Interviewer: The starting design is a nanobody against a putative signal transduction protein from Thiohalobacter.

The target sequence is: MPMNIGDIMTEEVMAIRMDDTLLTAHTLFKQLGFHHLLVVEERRLMGVLSDRDILRWIGPHLDTPAETRADLERMRRPVHQLMTRKPVTVTPDTAITYAGNLMLEQRVSCLPVVNDRGHPVGIVSWRDLLSAHVMLQQV

The nanobody starts as: QVQLVESGGGLVQVGGSLRLSCVVSGSGFKINAIGWYRQAPGKRREMVADIINGVIIVYAGSVKGRFTISRDNAKKTSYLQMNNVKPEDTGVYYCRLESDGDYWGQGTQVTVSS

Predicted starting complex, target first:
Amino acid sequence: MPMNIGDIMTEEVMAIRMDDTLLTAHTLFKQLGFHHLLVVEERRLMGVLSDRDILRWIGPHLDTPAETRADLERMRRPVHQLMTRKPVTVTPDTAITYAGNLMLEQRVSCLPVVNDRGHPVGIVSWRDLLSAHVMLQQV
Amino acid sequence: QVQLVESGGGLVQVGGSLRLSCVVSGSGFKINAIGWYRQAPGKRREMVADIINGVIIVYAGSVKGRFTISRDNAKKTSYLQMNNVKPEDTGVYYCRLESDGDYWGQGTQVTVSS
Repeated sequence: MPMNIGDIMTEEVMAIRMDDTLLTAHTLFKQLGFHHLLVVEERRLMGVLSDRDILRWIGPHLDTPAETRADLERMRRPVHQLMTRKPVTVTPDTAITYAGNLMLEQRVSCLPVVNDRGHPVGIVSWRDLLSAHVMLQQV
Repeated sequence: QVQLVESGGGLVQVGGSLRLSCVVSGSGFKINAIGWYRQAPGKRREMVADIINGVIIVYAGSVKGRFTISRDNAKKTSYLQMNNVKPEDTGVYYCRLESDGDYWGQGTQVTVSS
């Protein structure tokens, strides 16, 4: 039985704006355990940001007792300076095997999911694909 | 015809709370996105919170952690829960709907007193 992205995608997604700071994004990654955030403006997908995209900008003492003003200042950069612009996307009707191959080909770990108007409707990760595969093996 | 009616505005003390409502009425419409904008005196209108396709939620940085947007599909109503309000939250709050077009409400005044 073929499964589509709409069957497995993450639908309750917090998004951020292009002018939000890396500190805001970092806080969301820590609090929610997400690895990716959608960047949205005027109801359109503008990009995607991963927790790995910001790793090189994190000051050595951020979130520690030794945290400095310089650590915080490094994180004031707007998200749009680091985000992946024009990310590869899929739709809810995309087959999961096609999306999996696309992730491998494009060397990405997640795909934003958009509708026919380009509005974001979710996100799918390689973990979502792996979970679906594991569930099918247990039948 | 689609109409948007905001309510729940008024005077609130700094640190207080208000809940705004936006009721969508009419026939033949689909709620593709619904959100809240505000306009302070002398400033341009800005996005406060938005729900896109019922699932993607975006907040302005100045309200994150203090405001919560929600909706009730059965009542075709969007809510904006405003907690820990600040003087800079004063302004006219407008509901914005995307359906077969882009629709705006008349607005409801929120005034935060110190």

How does it sit?

Designer: Its CDR2 runs along a target strand, with Val55 and Ile57 making backbone hydrogen bonds to target Val13 and Ala15. Nearby, the nanobody's Ala33, Asp50, Ile52, Arg96 and Glu98 gather around target Arg43, in a loop. Framework Lys64 adds a salt bridge to target Asp20. None of these binders has been made or tested, so all structures and outcomes are predictions.

Interviewer: What happens with Gly28→Asp, Ala33→Ser and Ile34→Leu together in CDR1?

Designer: They are predicted to strengthen binding, and this variant becomes the current lead. Their own contacts hardly change: position 28 has no lasting partner, 33 rests against target Arg43, and 34 grazes it. Elsewhere, Ile52 gains contact with target Val40, while Ile56 loses target Val121 and Glu98 loses its salt bridge to target Arg43. None of this clearly explains the gain or singles out one substitution.

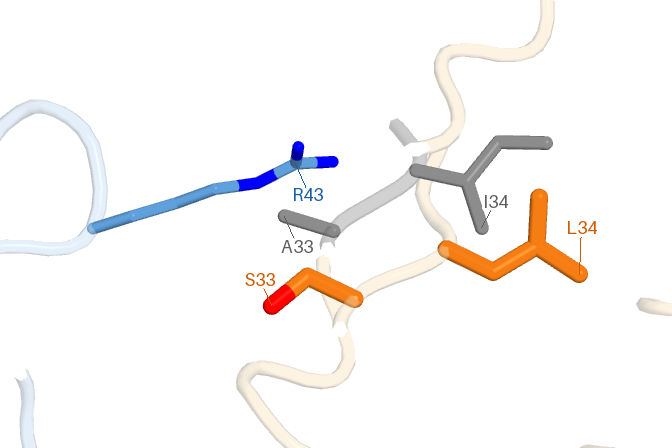
Ala33→Ser and Ile34→Leu beside target Arg43, with old side chains in gray, new ones in orange and target residues in blue. Dashes in these pictures mark polar contacts in a single prediction; the discussion ignores those that don't recur across predictions.

Interviewer: How about Ile56→Leu in CDR2?

Designer: The modelled interaction gets much weaker. Ile56 lies against target Val13 and Pro120, whereas the leucine variant cannot be placed reliably. Leucine is similarly hydrophobic but branches farther from the backbone, so isoleucine's shape or its preference for strands may matter here.

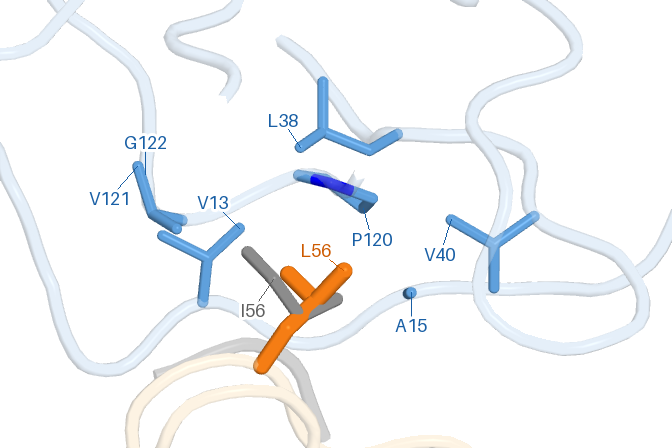
Ile56→Leu among target residues including Val13, Leu38, Pro120 and Val121.

Interviewer: And Ser33→Gly in CDR1?

Designer: That is predicted to weaken binding. Serine leans on target Arg43, which glycine, lacking a side chain, scarcely reaches. Ile56 regains target Val121 and Glu98 regains its bridge to target Arg43, but these apparently do not make up for lost packing or a looser backbone.

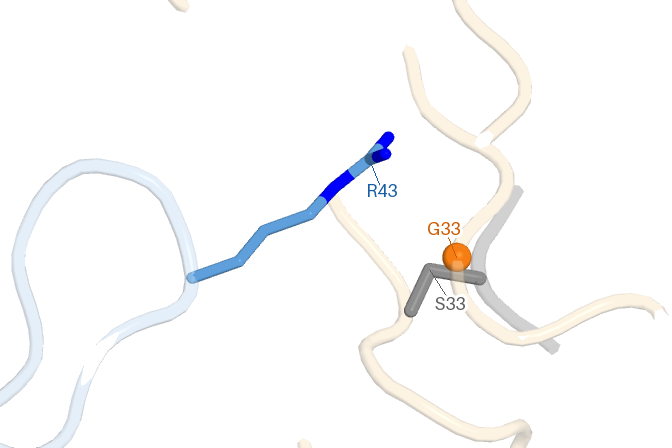
Ser33→Gly next to target Arg43.

Interviewer: What does Leu97→Lys do in CDR3?

Designer: Predicted binding falls sharply. Leucine only brushes target Arg43, and lysine finds no consistent partner. Neighboring Arg96 stops packing against that arginine, although Glu98 gains a salt bridge to it. A charge at position 97 may disturb how CDR3 presents its other side chains.

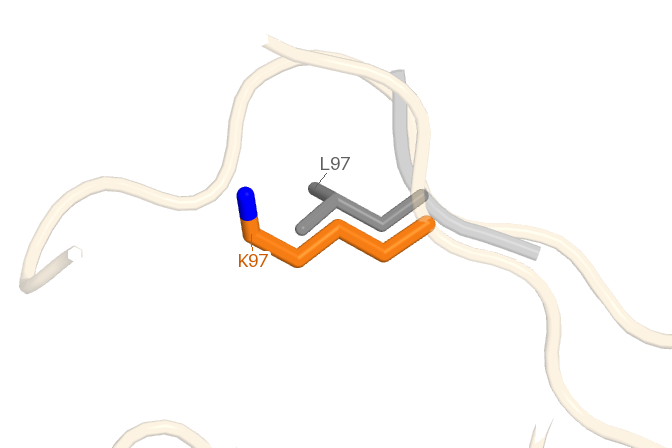
Leu97→Lys, with no target residue close enough to draw.

Interviewer: What about Val55→Gly in CDR2?

Designer: The modelled interaction gets stronger, and Gly55 joins the three CDR1 substitutions in the current lead. Valine's packing against target Glu11, Val13 and Val121 disappears, but the backbone hydrogen bond to target Val13 survives. Meanwhile, Ile56 picks up target Val121, and Glu98 forms a hydrogen bond to target His119. Removing the side chain may let the neighboring residues settle more closely.

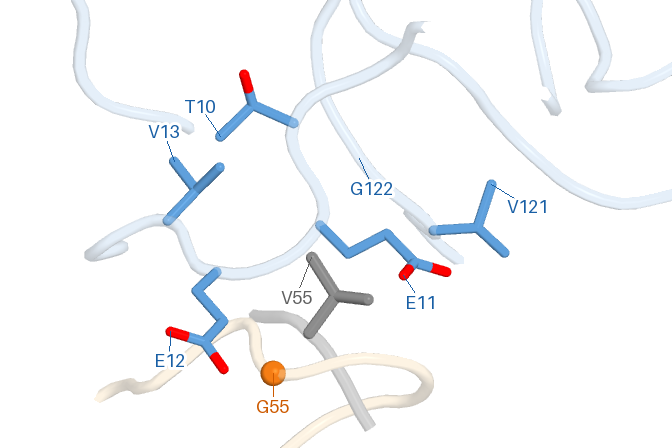
Val55→Gly near target residues including Glu11, Val13 and Val121.

Interviewer: How do Leu34→Pro, Val58→Asn and Leu97→Pro fare together, one in each CDR?

Designer: They are predicted to weaken binding greatly, and no dependable pose emerges. In the current lead, Val58 nestles against target Ala15, Ile16, Arg17 and Val40, while both leucines only skim target Arg43. Polar asparagine could suit that largely hydrophobic patch poorly, and either proline could distort the backbone. Their effects cannot be separated.

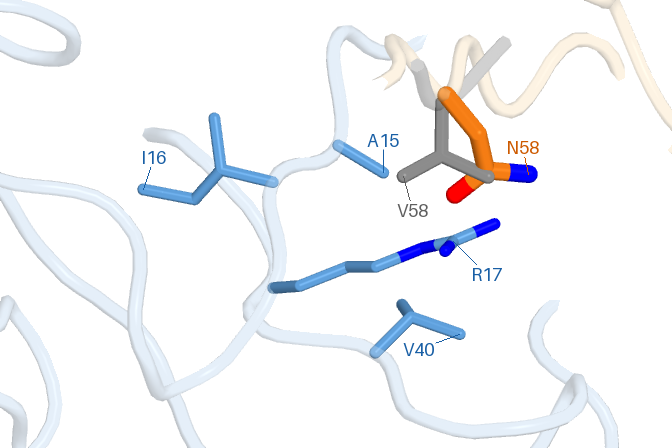
Val58→Asn with target Ala15, Ile16, Arg17 and Val40.

Interviewer: What comes of Arg96→Lys in CDR3?

Designer: Binding is predicted to weaken. Arg96 forms a salt bridge with target Glu42 and, despite their like charges, packs against target Arg43 with a backbone hydrogen bond as well. Lysine keeps only a glancing contact with that arginine, and Glu98 loses its bond to target His119. Positive charge alone seems insufficient, so arginine's reach and flat, hydrogen-bonding tip probably count.

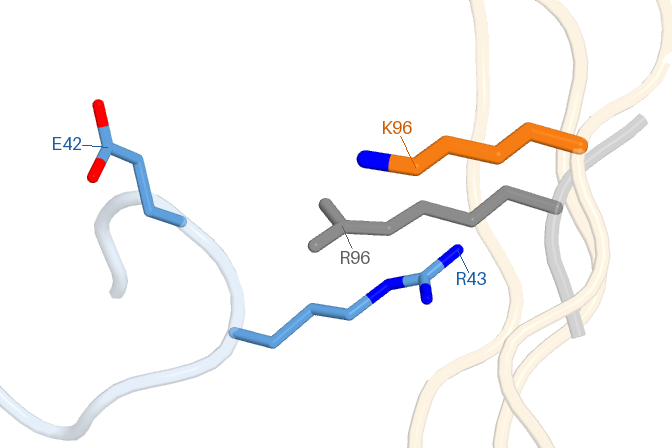
Arg96→Lys beside target Glu42 and Arg43.

Interviewer: And Ile52→Met in CDR2?

Designer: The modelled interaction becomes far weaker. Isoleucine touches target Arg43 and Pro120, and methionine keeps both while adding target Val40, so the contacts do not explain the loss. Perhaps a compact, branched side chain steadies this spot better than a long, flexible one.

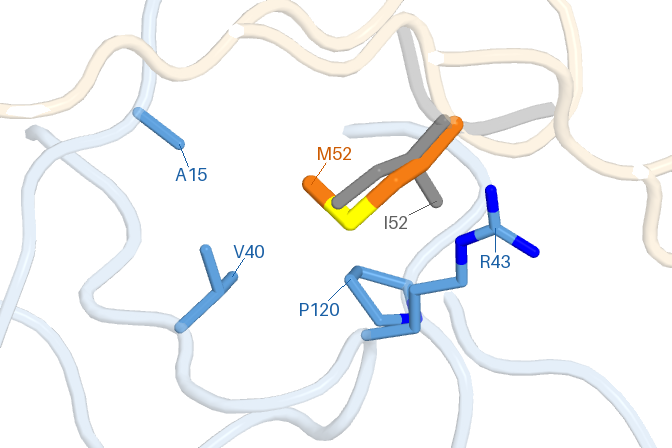
Ile52→Met with target Ala15, Val40, Arg43 and Pro120.

Interviewer: What does Gly54→Lys do, also in CDR2?

Designer: Predicted binding is essentially unchanged, so the current lead keeps glycine. Gly54 sits at the fringe of target Glu11 and Glu12, whereas lysine lies against target Glu11 and forms a salt bridge. The cost of shedding water and restraining a flexible side chain may cancel that attraction.

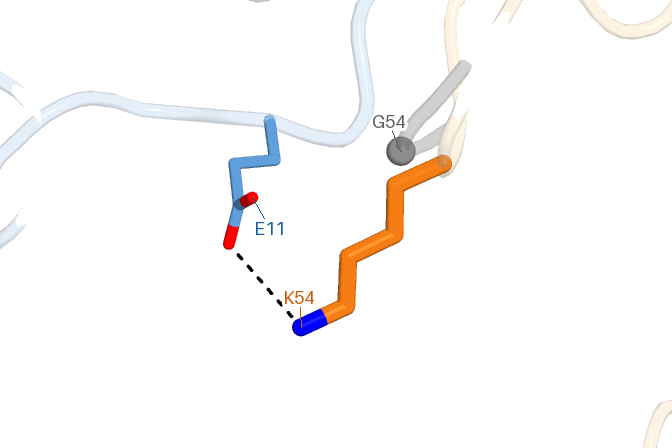
Gly54→Lys next to target Glu11.

Interviewer: And Gly54→Pro at the same position?

Designer: This one is predicted to weaken binding severely. Glycine has little contact to lose, yet the variant has no convincing placement on the target. Since lysine is tolerated, the likely problem is proline's constrained backbone, just before the stretch that pairs with the target strand.

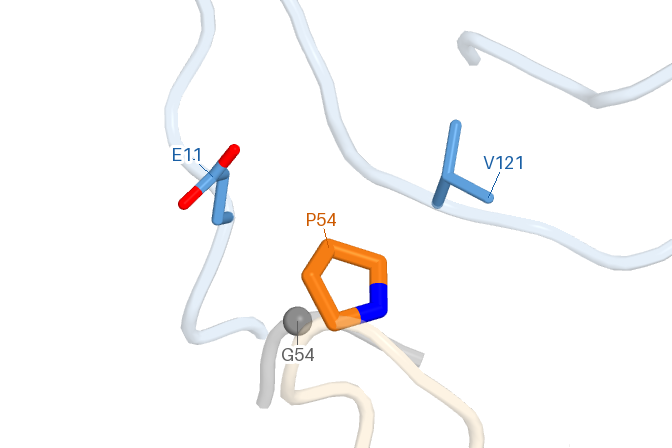
Gly54→Pro near target Glu11 and Val121.

Interviewer: What about Ser33→Trp in CDR1, with Arg96→Asn and Leu97→Tyr in CDR3?

Designer: Together they make the modelled interaction much weaker, and the pose shifts. Tryptophan keeps contact with target Arg43, reaches target His119 and hydrogen-bonds to the backbone of target Pro120. Asn96 hydrogen-bonds to target Arg43 but lacks the bridge to target Glu42, and Tyr97 has no stable partner.

Elsewhere, Ile56 gains target Ala15 and Glu98 bridges to target Arg43, but Met47, Ile52 and Asn53 lose contacts with target Arg17, Arg43 and Pro120, respectively. The new contacts seem to come at the expense of established ones, though no single substitution can be blamed.

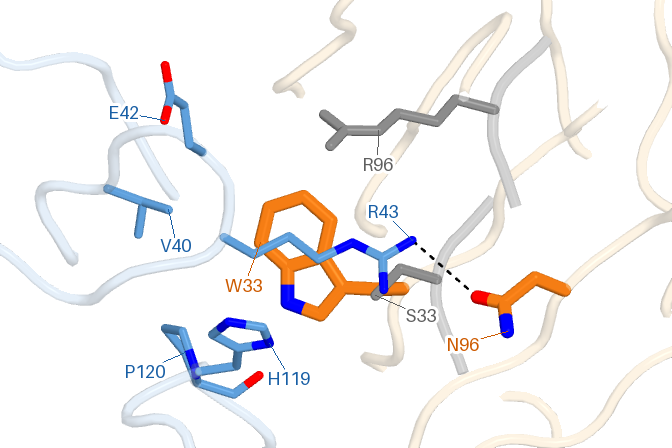
Ser33→Trp and Arg96→Asn with target Val40, Glu42, Arg43, His119 and Pro120.

Interviewer: How does Glu98→Phe fare in CDR3?

Designer: A large loss of binding is predicted. Glutamate makes a salt bridge to target Arg117 and a hydrogen bond to target His119, and a phenyl ring can replace neither. The nanobody adopts a different pose, with Phe98 against target Ala15, Ile16 and Arg17, where Val58 sits in the current lead. This suggests that glutamate helps set the orientation.

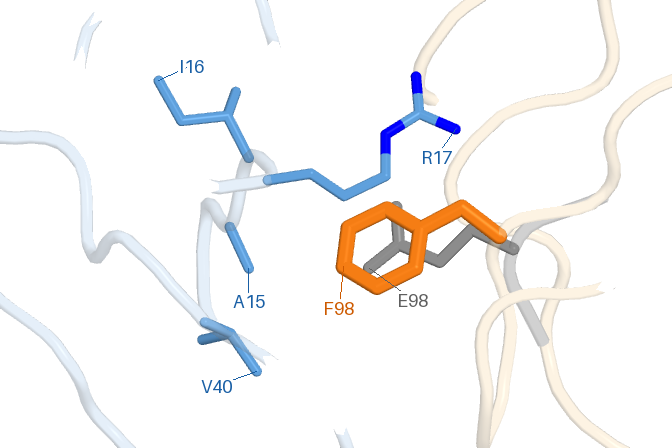
Glu98→Phe near target Ala15, Ile16, Arg17 and Val40, with the old binder laid onto the new pose.

Interviewer: What happens with Asp50→Ser and Val58→Leu in CDR2, plus Arg96→Tyr in CDR3?

Designer: The modelled interaction weakens greatly, leaving no trustworthy pose. Two complementary charges go at once: Asp50, which pairs with target Arg43, and Arg96, which pairs with target Glu42. Leucine also adds bulk where Val58 meets the target. Any of these could contribute.

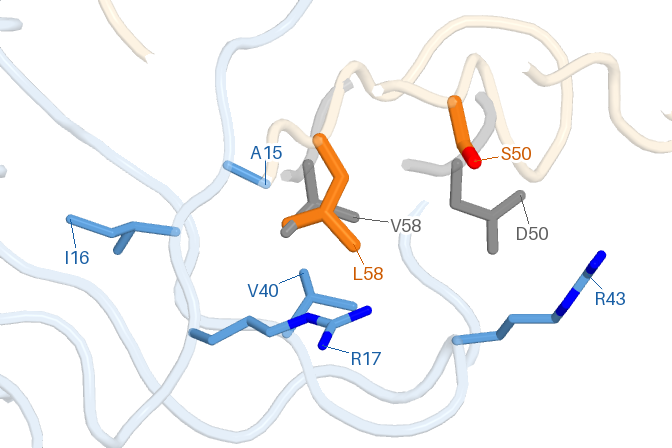
Val58→Leu and Asp50→Ser with target Ala15, Ile16, Arg17, Val40 and Arg43.

Interviewer: What about Leu34→Ile, restoring the starting residue in CDR1?

Designer: Predicted binding stays about the same, and the current lead retains leucine. Either side chain just grazes target Arg43. This hints that the earlier CDR1 gain owes more to Asp28, Ser33 or both, although Gly55 is now present too.

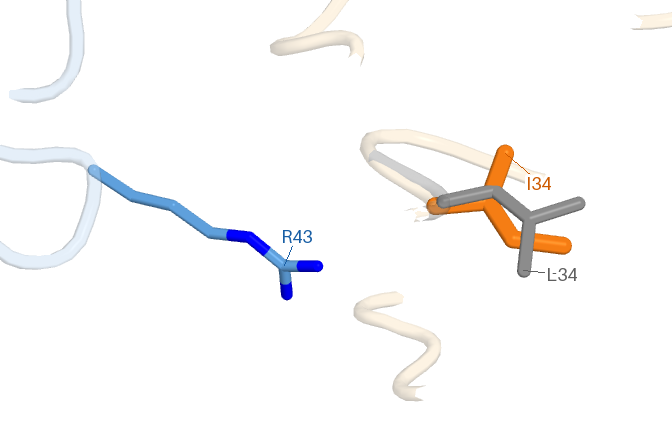
Leu34→Ile beside target Arg43.

Interviewer: And Gly35→Asp in CDR1, with Gly54→Phe and Ile56→Arg in CDR2?

Designer: That combination is predicted to weaken binding markedly, and its position on the target is uncertain. Both glycines make only marginal contact, but Ile56 fits against target Val13, Leu38, Pro120 and Val121. Putting a charge into that hydrophobic patch is a plausible cause, though aspartate or phenylalanine could also crowd the nanobody's own structure.

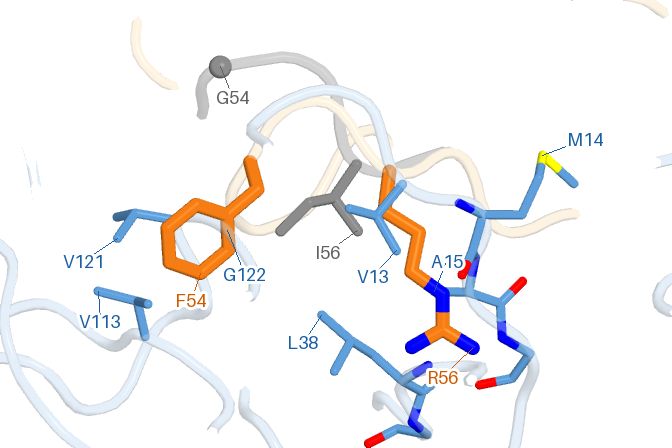
Ile56→Arg and Gly54→Phe near target residues including Val13, Leu38 and Val121, with the variant laid onto the earlier design's pose.

Interviewer: What does Glu98→Leu do in CDR3?

Designer: It makes the modelled interaction far weaker, with no reliable bound arrangement. Leucine cannot reproduce glutamate's bonds to target Arg117 and His119. Taken with phenylalanine, it points to lost polar interactions more than to the bulk of a ring.

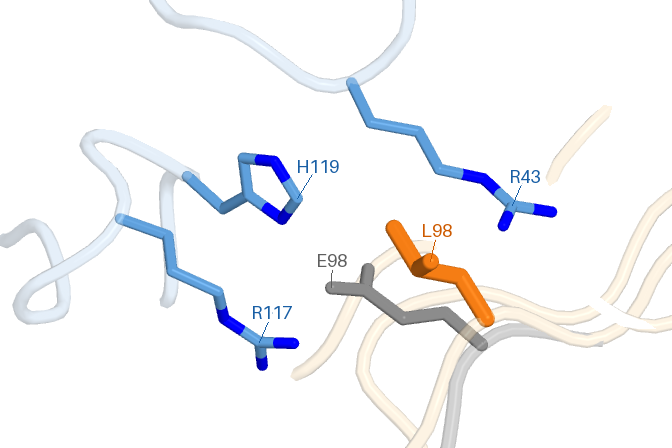
Glu98→Leu near target Arg43, Arg117 and His119, with the variant laid onto the earlier design's pose.

Interviewer: Which design comes out best overall?

Designer: The one carrying Gly28→Asp, Ala33→Ser, Ile34→Leu and Val55→Gly. It is predicted to bind much more strongly than the start, with moderate confidence in the modelled interface.

Its sequence is: QVQLVESGGGLVQVGGSLRLSCVVSGSDFKINSLGWYRQAPGKRREMVADIINGGIIVYAGSVKGRFTISRDNAKKTSYLQMNNVKPEDTGVYYCRLESDGDYWGQGTQVTVSS

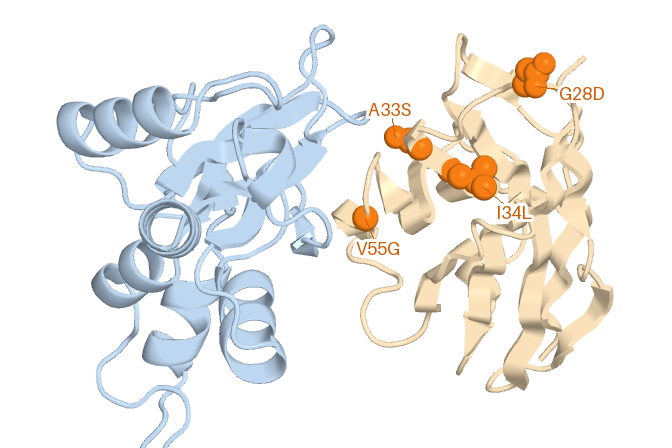
The whole final complex, with the target in pale blue, the binder in pale orange and side chains that differ from the start as orange spheres.

Interviewer: So what does this target want from a binder?

Designer: The predictions favor a CDR2 whose backbone, at positions 55 and 57, pairs with the target strand at Val13 and Ala15. Glycine is preferred to valine at 55. Around that pairing, they favor compact, branched hydrophobic side chains: Ile52 against target Arg43 and Pro120, and Ile56 in the patch of target Val13, Leu38, Pro120 and Val121. Even methionine at 52 or leucine at 56 is costly. Val58 covers the adjoining patch, though its replacements appear only in combinations.

At the target's loops, the predictions favor Arg96 facing target Glu42, Glu98 facing target Arg117 and His119, and a small side chain such as serine at 33 against target Arg43. Asp50 pairs with that arginine too, but its separate contribution is unknown.

They argue against hydrophobic replacements at 98, lysine at 96 or 97, glycine at 33 and proline at 54. Extra contacts alone are a poor guide: a new salt bridge at 54 leaves predicted binding level, while removing the side chain at 55 strengthens it.